# Fitting an antibody to the helical face of a RelE/ParE family toxin

A lone tryptophan stands out in this binding site, set among the charged side chains of a largely helical surface. It belongs to a RelE/ParE family toxin from a type II toxin-antitoxin system of Flavobacteriaceae. The binder was an antibody Fv. Every structure and outcome here reflects a computer model's reading of the interface, not a laboratory measurement.

Target sequence: MSNYRISIEEDAKFDIAEGYDWYSKISEKVSDSFLVQIKKTIEYLEQDPFLFQLIYKNYRQVPVKKFPFVIIYKVETQSVKIYRVFPTKMDPSSKFKILRN

Starting design: VH: EVQLLESGGGLVQPGGSLRLSCAASGFTVSTYVMSWVRQAPGKGLEWVSSILPDGGSTYYADSVKGRFTISRDNSKNTLYLQMNSLRAEDTAVYYCARDVYRYPFDRNSDVVWGQGTTVTVSS VL: QAVLTQPASLSASPGASASLTCTLRSGINVGYRLIYWYQQKPGSPPQYLLRYATAGVKQQGSGVPSRFSGSKDASANAGILLISGLQSEDEADYYCMINYNSAWVFGGGTKLTVL

Modelled complex:
């Protein structure tokens, strides 16, 4: 079983849209590259979501190549649930507060 | 409450200079993307310039590049627009605006507009 | 070519709905792009209404009534501001905006008349 089903939570969709909108303040080339790297990172998670570090209560994070962002996710039975796409300069205590139920 | 108050507008001859100020209260200017937007009489909104919180990267509309400079003074919580080599087509109400984007990130931010200050460049 | 195009005017009756369109230039896909909307009454500064990308990706400005909402028409490459239950106070100029190539790029504005 090499492919996991991807589910992107509404907050993560919002994070991606805001990141895209932010990088459009630099250039369309940069904002488009951001989306490409997000897509590539999700493709890695489809194939092997366990390679990346546990951070809190079964949450994992994976860095987005070339951008100061991480994808926060959990692995469930044959699925990967993407919760957030955070800037890496966010204070760690704020990250954990946002991830709490 | 968040407030933005522009000042420094007035009547100036072509080729002259003005410095606009935008005093901010209720938030810290240096943590937000801040913008200047202008509106010529009877016309629509035109973006002029922005300054980012990332150490102060600046961006300008092509129509003002090389003539206008955006800056901020964190000790006074104030945004500035230095306008040089003014032309008749720069005549407008100039608005200060706070973008939704800040450091650290907060999804709940609104765009906030000031009251505007009028610049008239008499040809 | 303008990046964003809005009709110059639109008229609608009190109590009806108005759909204000904001069309992106060919080559710039409306896609999942956040589209910002502002209201401006005569003699006043603009006021932020909302921003919209999808049904799940939107933010209403503080104090903005829920009768203001965003949507998109992908086949027309356009953002839409929907105003339901029109009131006389909704008579104003309406501007759309996107972040594009380092700029806030505005549409030309639509003058909404409530008759």
């Amino acid at each position: 079983m090499s492919n996991y089903r991807i589910s992107i939570e509404e907050d993560a969709k919002f994070d991606i849209a805001e990141g895209y909108d932010w990088y459009s303040k630099i250039s369309e080339k940069v904002s488009d590259s951001f989306l490409v790297q997000i897509k590539k990172t999700i493709e890695y998670l489809e194939q092997d979501p366990f390679l990346f570090q546990l951070i809190y209560k079964n949450y994992r994070q994976v860095p987005v190549k070339k951008f100061p962002f991480v994808i926060i996710y959990k692995v469930e039975t044959q699925s990967v649930k993407i919760y957030r796409v955070f800037p890496t300069k966010m204070d760690p205590s704020s990250k954990f507060k946002i991830l709490r139920n | 409450e968040v407030q933005l108050l522009e000042s420094g507008g007035g009547l100036v001859q072509p080729g002259g200079s003005l410095r606009l100020s935008c005093a901010a209260s209720g938030f810290t200017v240096s943590t937000y993307v801040m913008s200047w937007v202008r509106q010529a009489p009877g016309k629509g909104l035109e973006w002029v310039s922005s300054i980012l919180p990332d150490g102060g990267s600046t961006y300008y509309a092509d129509s003002v590049k090389g003539r206008f400079t955006i800056s901020r003074d964190n000790s006074k919580n104030t945004l500035y627009l230095q306008m040089n080599s003014l032309r008749a087509e720069d005549t407008a109400v100039y608005y200060c605006a706070r973008d939704v984007y800040r450091y650290p990130f907060d999804r709940n931010s609104d765009v906030v507009w000031g009251q505007g200050t009028t610049v008239t460049v008499s040809s | 070519q303008a990046v964003l195009t809005q009709p110059a005017s639109l008229s609608a009756s009190p109590g009806a709905s108005a759909s204000l369109t904001c069309t992106l230039r060919s080559g710039i896909n409306v896609g999942y792009r956040l589209i910002y909307w502002y209201q401006q009454k005569p003699g006043s500064p603009p006021q932020y209404l909302l921003r919209y990308a999808t049904a799940g990706v939107k933010q209403q400005g503080s104090g903005v009534p829920s009768r203001f909402s965003g949507s998109k028409d992908a086949s027309a490459n356009a953002g839409i501001l929907l105003i339901s239950g029109l009131q006389s106070e909704d008579e104003a100029d309406y501007y759309c905006m996107i972040n594009y190539n380092s700029a806030w790029v505005f549409g030309g504005g639509t003058k909404l008349t409530v008759l």

Binder residues carry H: for the heavy chain or L: for the light chain, numbered sequentially along each, and target residues have no prefix. At the start, H:V33, H:L52 and H:Y101 lay against the tryptophan, W22. Nearby, H:D99 formed a salt bridge with K25, as did L:R51 with E18. Each trial edited the best design so far, called the incumbent, and was judged against it.

## CDR-H3 and the acidic patch

The first trial made H:R107Y in CDR-H3. The arginine had formed salt bridges with D11, D15 and E18, hydrogen-bonded to the D11 backbone and rested on F14, but it also sat near the like charge of R84. The edit seemed to enhance predicted affinity and was carried forward. The tyrosine settled against F86 and M90, while H:F105 moved from E18 to P87 and L:Y32 reached I16. Nonpolar packing and relief from repulsion plausibly outweighed the salt bridges, which often contribute little when exposed to water.

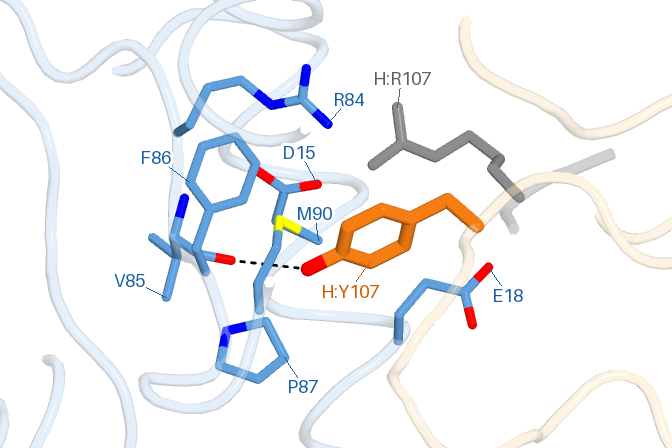
H:R107Y, with the old side chain gray, the new one orange, and target residues including D15, E18, R84, F86 and M90 blue. Throughout, dashed lines are the polar contacts of just the one model drawn; some don't hold up in repeat predictions, and the text doesn't count them.

## CDR-L1 and CDR-L2 along the helix

Next, L:L34Y replaced a CDR-L1 leucine that lay across F14, A17, E18 and D21. Following this edit, predicted binding to the target was greatly reduced. The variant could not be placed reliably on the toxin, so there were no new contacts to inspect. The larger ring may have been hard to accommodate in this version of the interface.

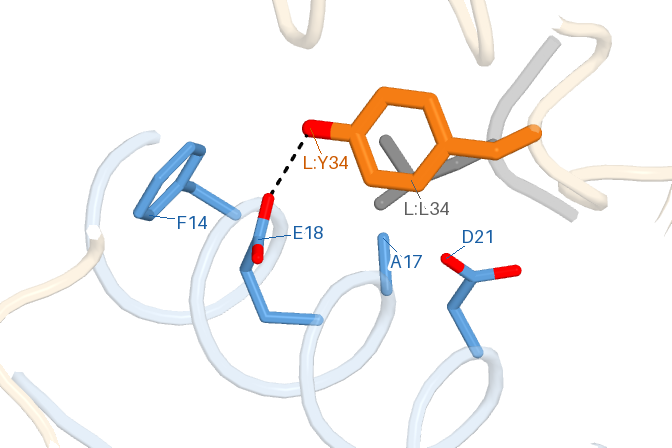
L:L34Y beside target residues F14, A17, E18 and D21.

In CDR-L2, L:T54F removed a threonine that hydrogen-bonded to E10 and touched K13. As I read the prediction, this was a gain for binding, and the variant became the incumbent. The phenylalanine gave up the hydrogen bond but covered both K13 and A17, and L:V57 picked up D11. A lysine's hydrocarbon stem and an alanine one helical turn away probably offered the ring a good nonpolar shelf.

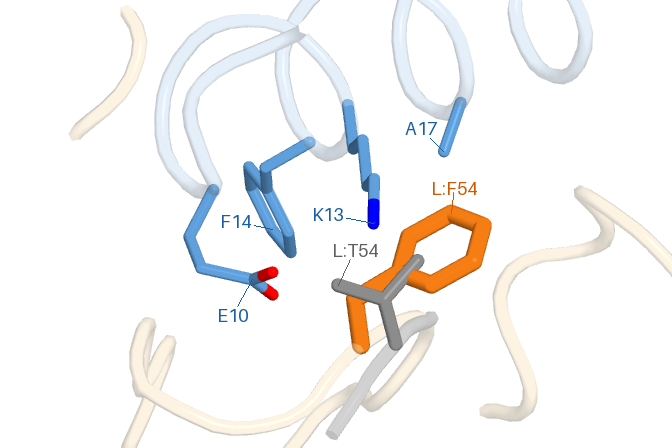
L:T54F beside target residues E10, K13, F14 and A17.

L:L34Y was then tried with L:F54 present, the leucine still touching F14, A17, E18 and D21. Computed affinity after the edit stood about level with the incumbent's, and the leucine stayed. The tyrosine lost F14, kept the other neighbours and hydrogen-bonded to E18, while L:R51 gained a salt bridge with D21. Only L:T54F separated this variant from the earlier one, suggesting that CDR-L2 influenced what CDR-L1 could accept.

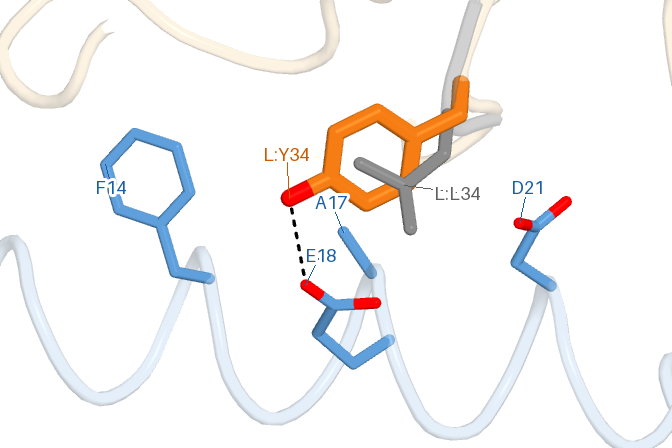
L:L34Y among target residues F14, A17, E18 and D21.

One position away, L:R33F replaced an arginine that lay against Y20, hydrogen-bonded to it and formed a salt bridge with E28. This variant lost a great deal of predicted affinity. No dependable bound arrangement emerged. Phenylalanine could in principle pack against Y20, but it offers neither a charge nor a hydrogen bond donor, which may explain the loss.

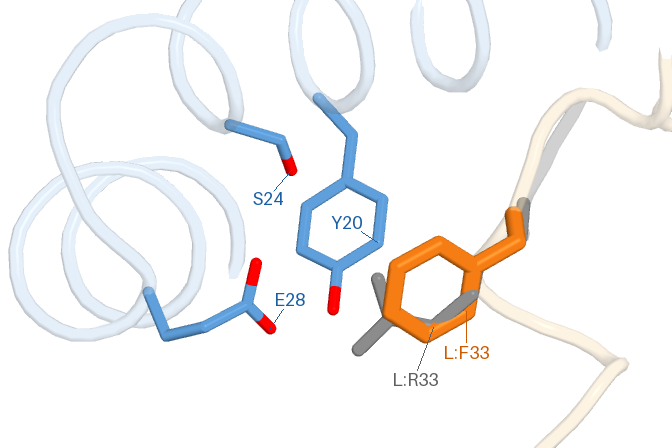
L:R33F laid onto the earlier design's pose, with target residues Y20, S24 and E28.

## The loops around D21, K25 and E28

The next trial paired H:Y101E with L:A53R. The CDR-H3 tyrosine had packed against D21, W22 and K25 and hydrogen-bonded to D21 and the E18 backbone, whereas the CDR-L2 alanine only grazed F14 and A17. With both in place, modelled binding was far weaker than for the incumbent. The complex was too uncertain to interpret. A glutamate near E18 and D21 could have been repelled, or the arginine could have been crowded, and neither edit was tested alone.

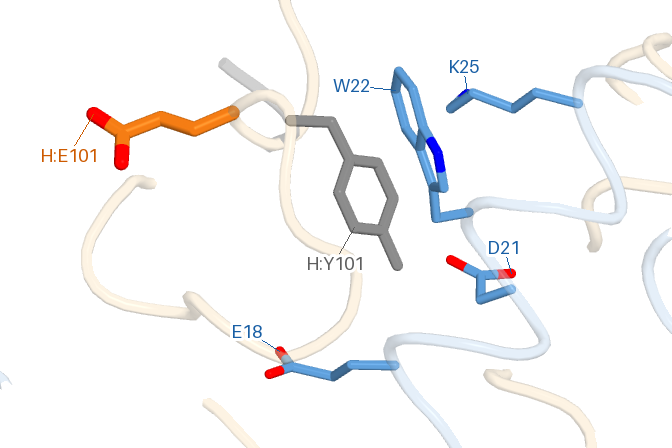
H:Y101E laid onto the earlier design's pose, with target residues E18, D21, W22 and K25.

In CDR-L3, L:Y100R changed a tyrosine that leaned on E28. It seemed to leave predicted affinity intact and was not adopted. The arginine kept that packing and added a salt bridge to E28, but L:N101 lost a backbone hydrogen bond to the same residue and H:L52 slipped off W22. Those losses may have cancelled the new attraction, especially as E28 already had L:R33 for a partner.

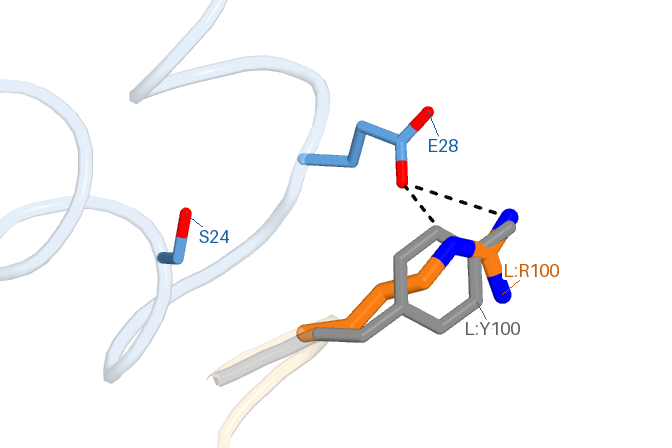
L:Y100R beside target residues S24 and E28.

L:Y32V shortened a CDR-L1 side chain that covered K13, I16 and A17. Following the edit, computed binding was essentially unaltered, and the incumbent remained. The valine met Y20 and L35 instead, apparently trading one patch of nonpolar contact for another of similar worth.

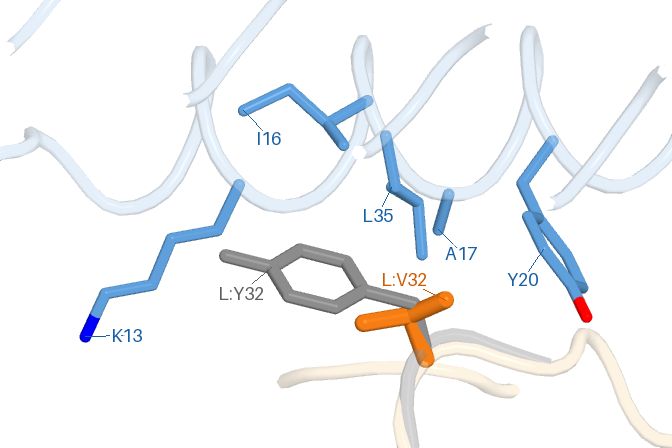
L:Y32V with target residues K13, I16, A17, Y20 and L35.

L:N99D and L:S102E came together in CDR-L3. The asparagine had packed against and hydrogen-bonded to D21 and K25, and the serine's backbone had bonded to that of S24. To my eye, the prediction showed a large loss for binding. The antibody had no trustworthy placement. Aspartate beside D21 would invite repulsion, and glutamate might not fit where the small serine had been, but their effects could not be separated.

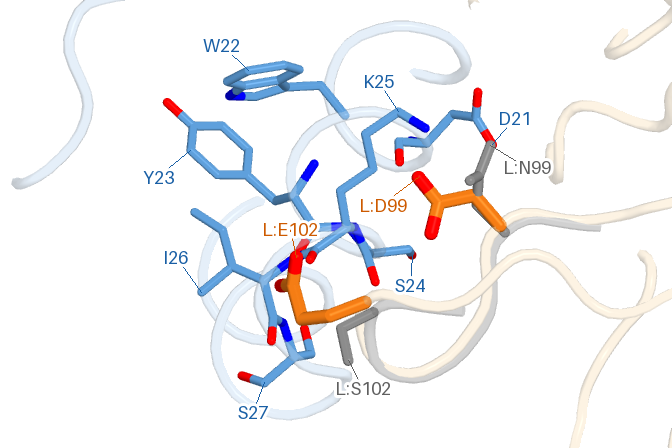
L:N99D and L:S102E laid onto the earlier design's pose, with target residues D21 through S27.

Another pair, H:Y101G and L:L34A, removed the tyrosine that engaged E18, D21, W22 and K25 and trimmed the leucine spanning F14, A17, E18 and D21. Predicted affinity afterward stood roughly level with the incumbent's, and neither edit was kept. The glycine only brushed W22, and the alanine retained just D21. Meanwhile H:P53 reached W22, and H:Y107 met F14 and hydrogen-bonded to D15. Such rearrangement may have compensated, and it hinted that the earlier H:Y101E pair suffered from more than a missing ring.

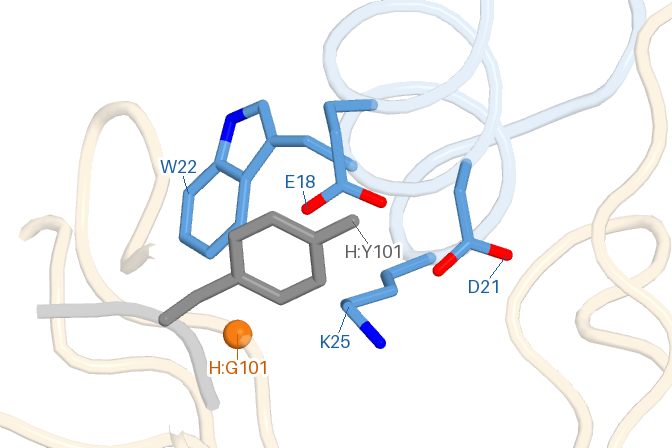
H:Y101G beside target residues E18, D21, W22 and K25.

L:R33I put a branched hydrocarbon in place of the arginine that held Y20 and E28. The variant lost much of its modelled affinity. Isoleucine scarcely reached Y20 and made neither the hydrogen bond nor the salt bridge. As with phenylalanine, a nonpolar side chain appeared unable to do the arginine's work.

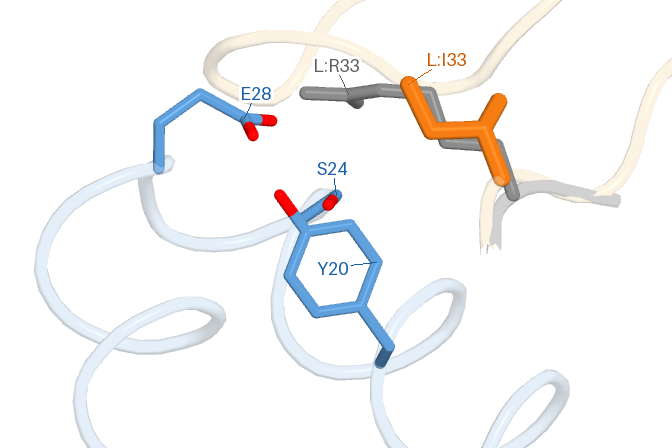
L:R33I beside target residues Y20, S24 and E28.

H:V33I and H:Y107F were made together. The CDR-H1 valine touched W22 and K25, while the tyrosine, in this incumbent, lay against E18, P87 and M90. With both in place, expected binding was about the same, so the incumbent stayed. Isoleucine kept the valine's partners and phenylalanine kept only E18, while H:F105 gained F69 and H:L52 lost W22. These conservative edits seemed to redistribute packing without improving it.

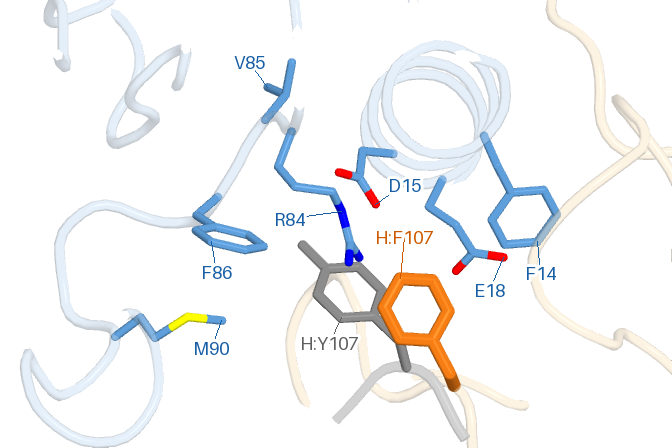
H:Y107F with target residues including F14, D15, E18, F86 and M90.

L:R33H offered a polar ring in place of the arginine bridging Y20 and E28. It seemed to diminish predicted affinity sharply. Histidine still touched Y20 and even hydrogen-bonded to E28, but the salt bridge and the hydrogen bond to Y20 were gone. Since histidine is shorter and mostly uncharged, the replacements tried here together pointed to a need for arginine's reach and positive charge.

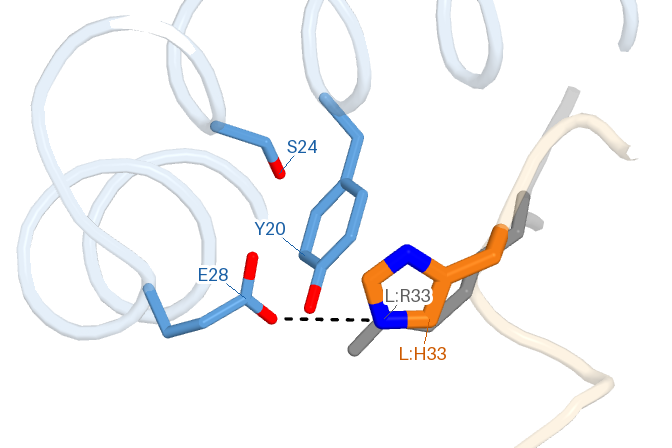
L:R33H beside target residues Y20, S24 and E28.

## Between the helix and the strands

The following trial combined H:Y103R with L:L34Y. The CDR-H3 tyrosine had rested on K89, and the leucine on F14, A17, E18 and D21. Following these edits, predicted binding was enhanced, and both entered the incumbent. L:Y34 again hydrogen-bonded to E18, while H:R103 merely skimmed W22. Around the arginine, H:P104 came to rest on W22, and H:F105 left W22 and gained F69.

L:L34Y alone had been neutral on the same incumbent, so H:Y103R made the difference, perhaps by reshaping its loop. Whether it would have helped without L:Y34 was not tested.

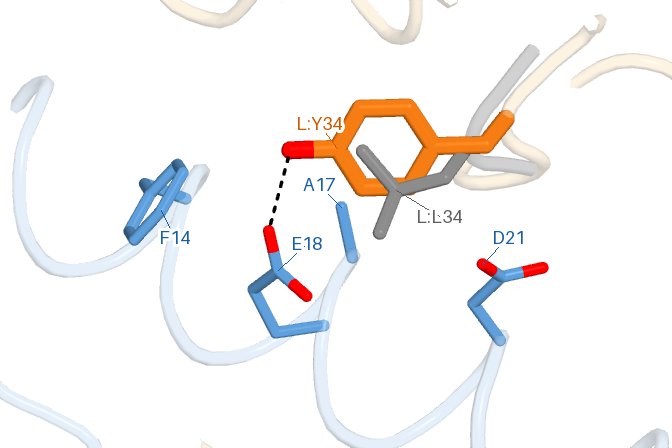
L:L34Y with target residues F14, A17, E18 and D21.

H:F105V shrank the CDR-H3 ring that now spanned D15, E18 and G19 on the helix and F69 and P87 on the strands. The way I saw it, this was a heavy loss for predicted binding. Valine still touched E18, F69 and P87 but missed D15 and G19, and the framework residue L:Q59 lost its hydrogen bond to E18. Glycine leaves a hollow on a helix surface, and valine was probably too short to fill the one at G19.

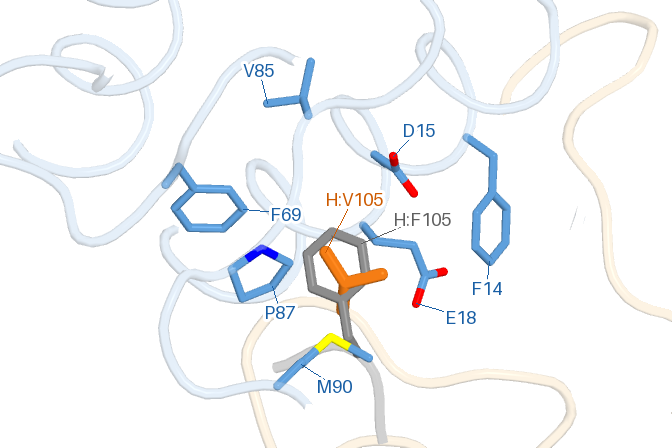
H:F105V with target residues including D15, E18, F69 and P87.

## The rim and the hollow beside G19

At the rim, L:A55S added a hydroxyl to a CDR-L2 alanine that hardly reached E10. Modelled affinity after the edit stood about level with the incumbent's, and the alanine was retained. Serine made only glancing contact with E10 and F14, so the position was probably too peripheral for so small a change to matter.

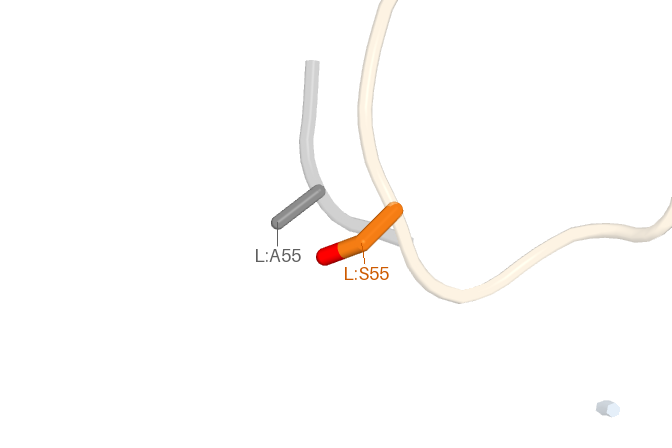
L:A55S, with no target residue close enough to be drawn.

H:F105N put a small amide where the ring had met D15, E18, G19, F69 and P87. The variant lost predicted affinity and was set aside. Asparagine hydrogen-bonded to D15 but packed only against P87, while H:P104 took up contact with F69. Those new interactions may explain why it fared less badly than valine, though neither smaller residue matched the ring.

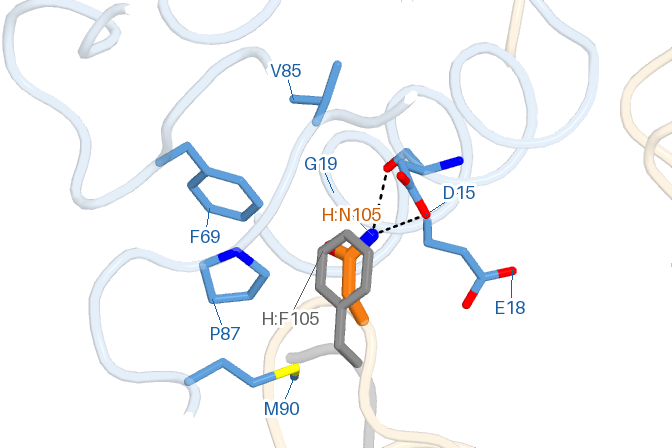
H:F105N with target residues including D15, E18, G19, F69 and P87.

In CDR-L3, L:S102F enlarged the serine whose backbone hydrogen-bonded to that of S24. With this edit in place, computed binding was far weaker than for the incumbent. That bond survived, but L:N101 lost a backbone hydrogen bond to E28 and L:Q59 lost its bond to E18. The contacts did not fully explain so large a drop. Bulk may have strained the loop, which would also fit the result for the pair containing L:S102E.

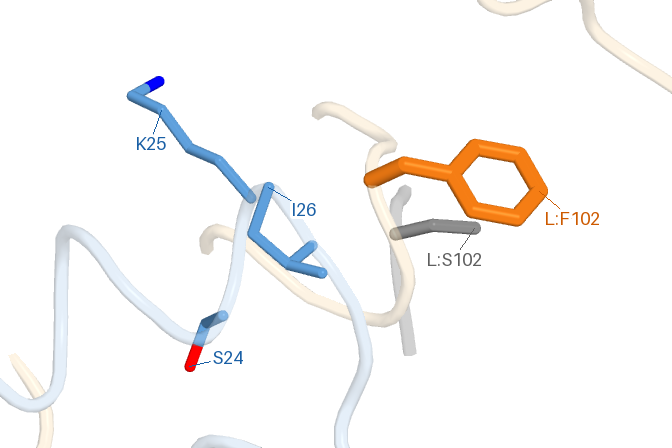
L:S102F beside target residues S24, K25 and I26.

## The interface as a whole

The best design carried H:Y103R, H:R107Y, L:L34Y and L:T54F. It was predicted to bind far better than the starting antibody, and its interface was modelled with confidence.

Final design: VH: EVQLLESGGGLVQPGGSLRLSCAASGFTVSTYVMSWVRQAPGKGLEWVSSILPDGGSTYYADSVKGRFTISRDNSKNTLYLQMNSLRAEDTAVYYCARDVYRRPFDYNSDVVWGQGTTVTVSS VL: QAVLTQPASLSASPGASASLTCTLRSGINVGYRYIYWYQQKPGSPPQYLLRYAFAGVKQQGSGVPSRFSGSKDASANAGILLISGLQSEDEADYYCMINYNSAWVFGGGTKLTVL

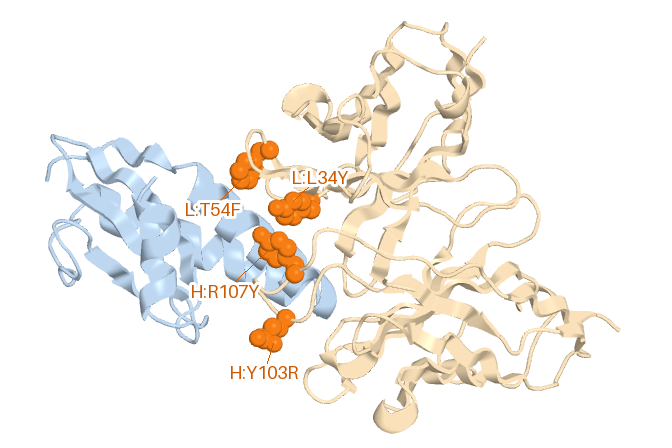
The whole final complex, with the target pale blue, the binder pale orange and the side chains that differ from the start as orange spheres.

The predictions favored a long, positive side chain at L:33, where arginine engaged both Y20 and E28, and a large nonpolar ring at H:105, where phenylalanine joined the helix around G19 to F69 and P87. They also favored aromatic residues at L:54, over K13 and A17, and at H:107, in place of a positive charge near R84. Tyrosine at L:34 depended on its surroundings and was part of a gain only alongside H:R103.

The favored design also kept a polar network on E18, D21 and K25, supplied by residues including H:D99, H:Y101, L:Y36, L:R51 and L:N99, although none of those was edited on its own. L:32, L:55 and L:100 tolerated the replacements tried, without benefit. The predictions argued against replacing L:R33, shrinking H:F105 or adding bulk at L:S102. Less certainly, because the evidence came from paired edits, they also discouraged new acidic side chains facing E18 and D21.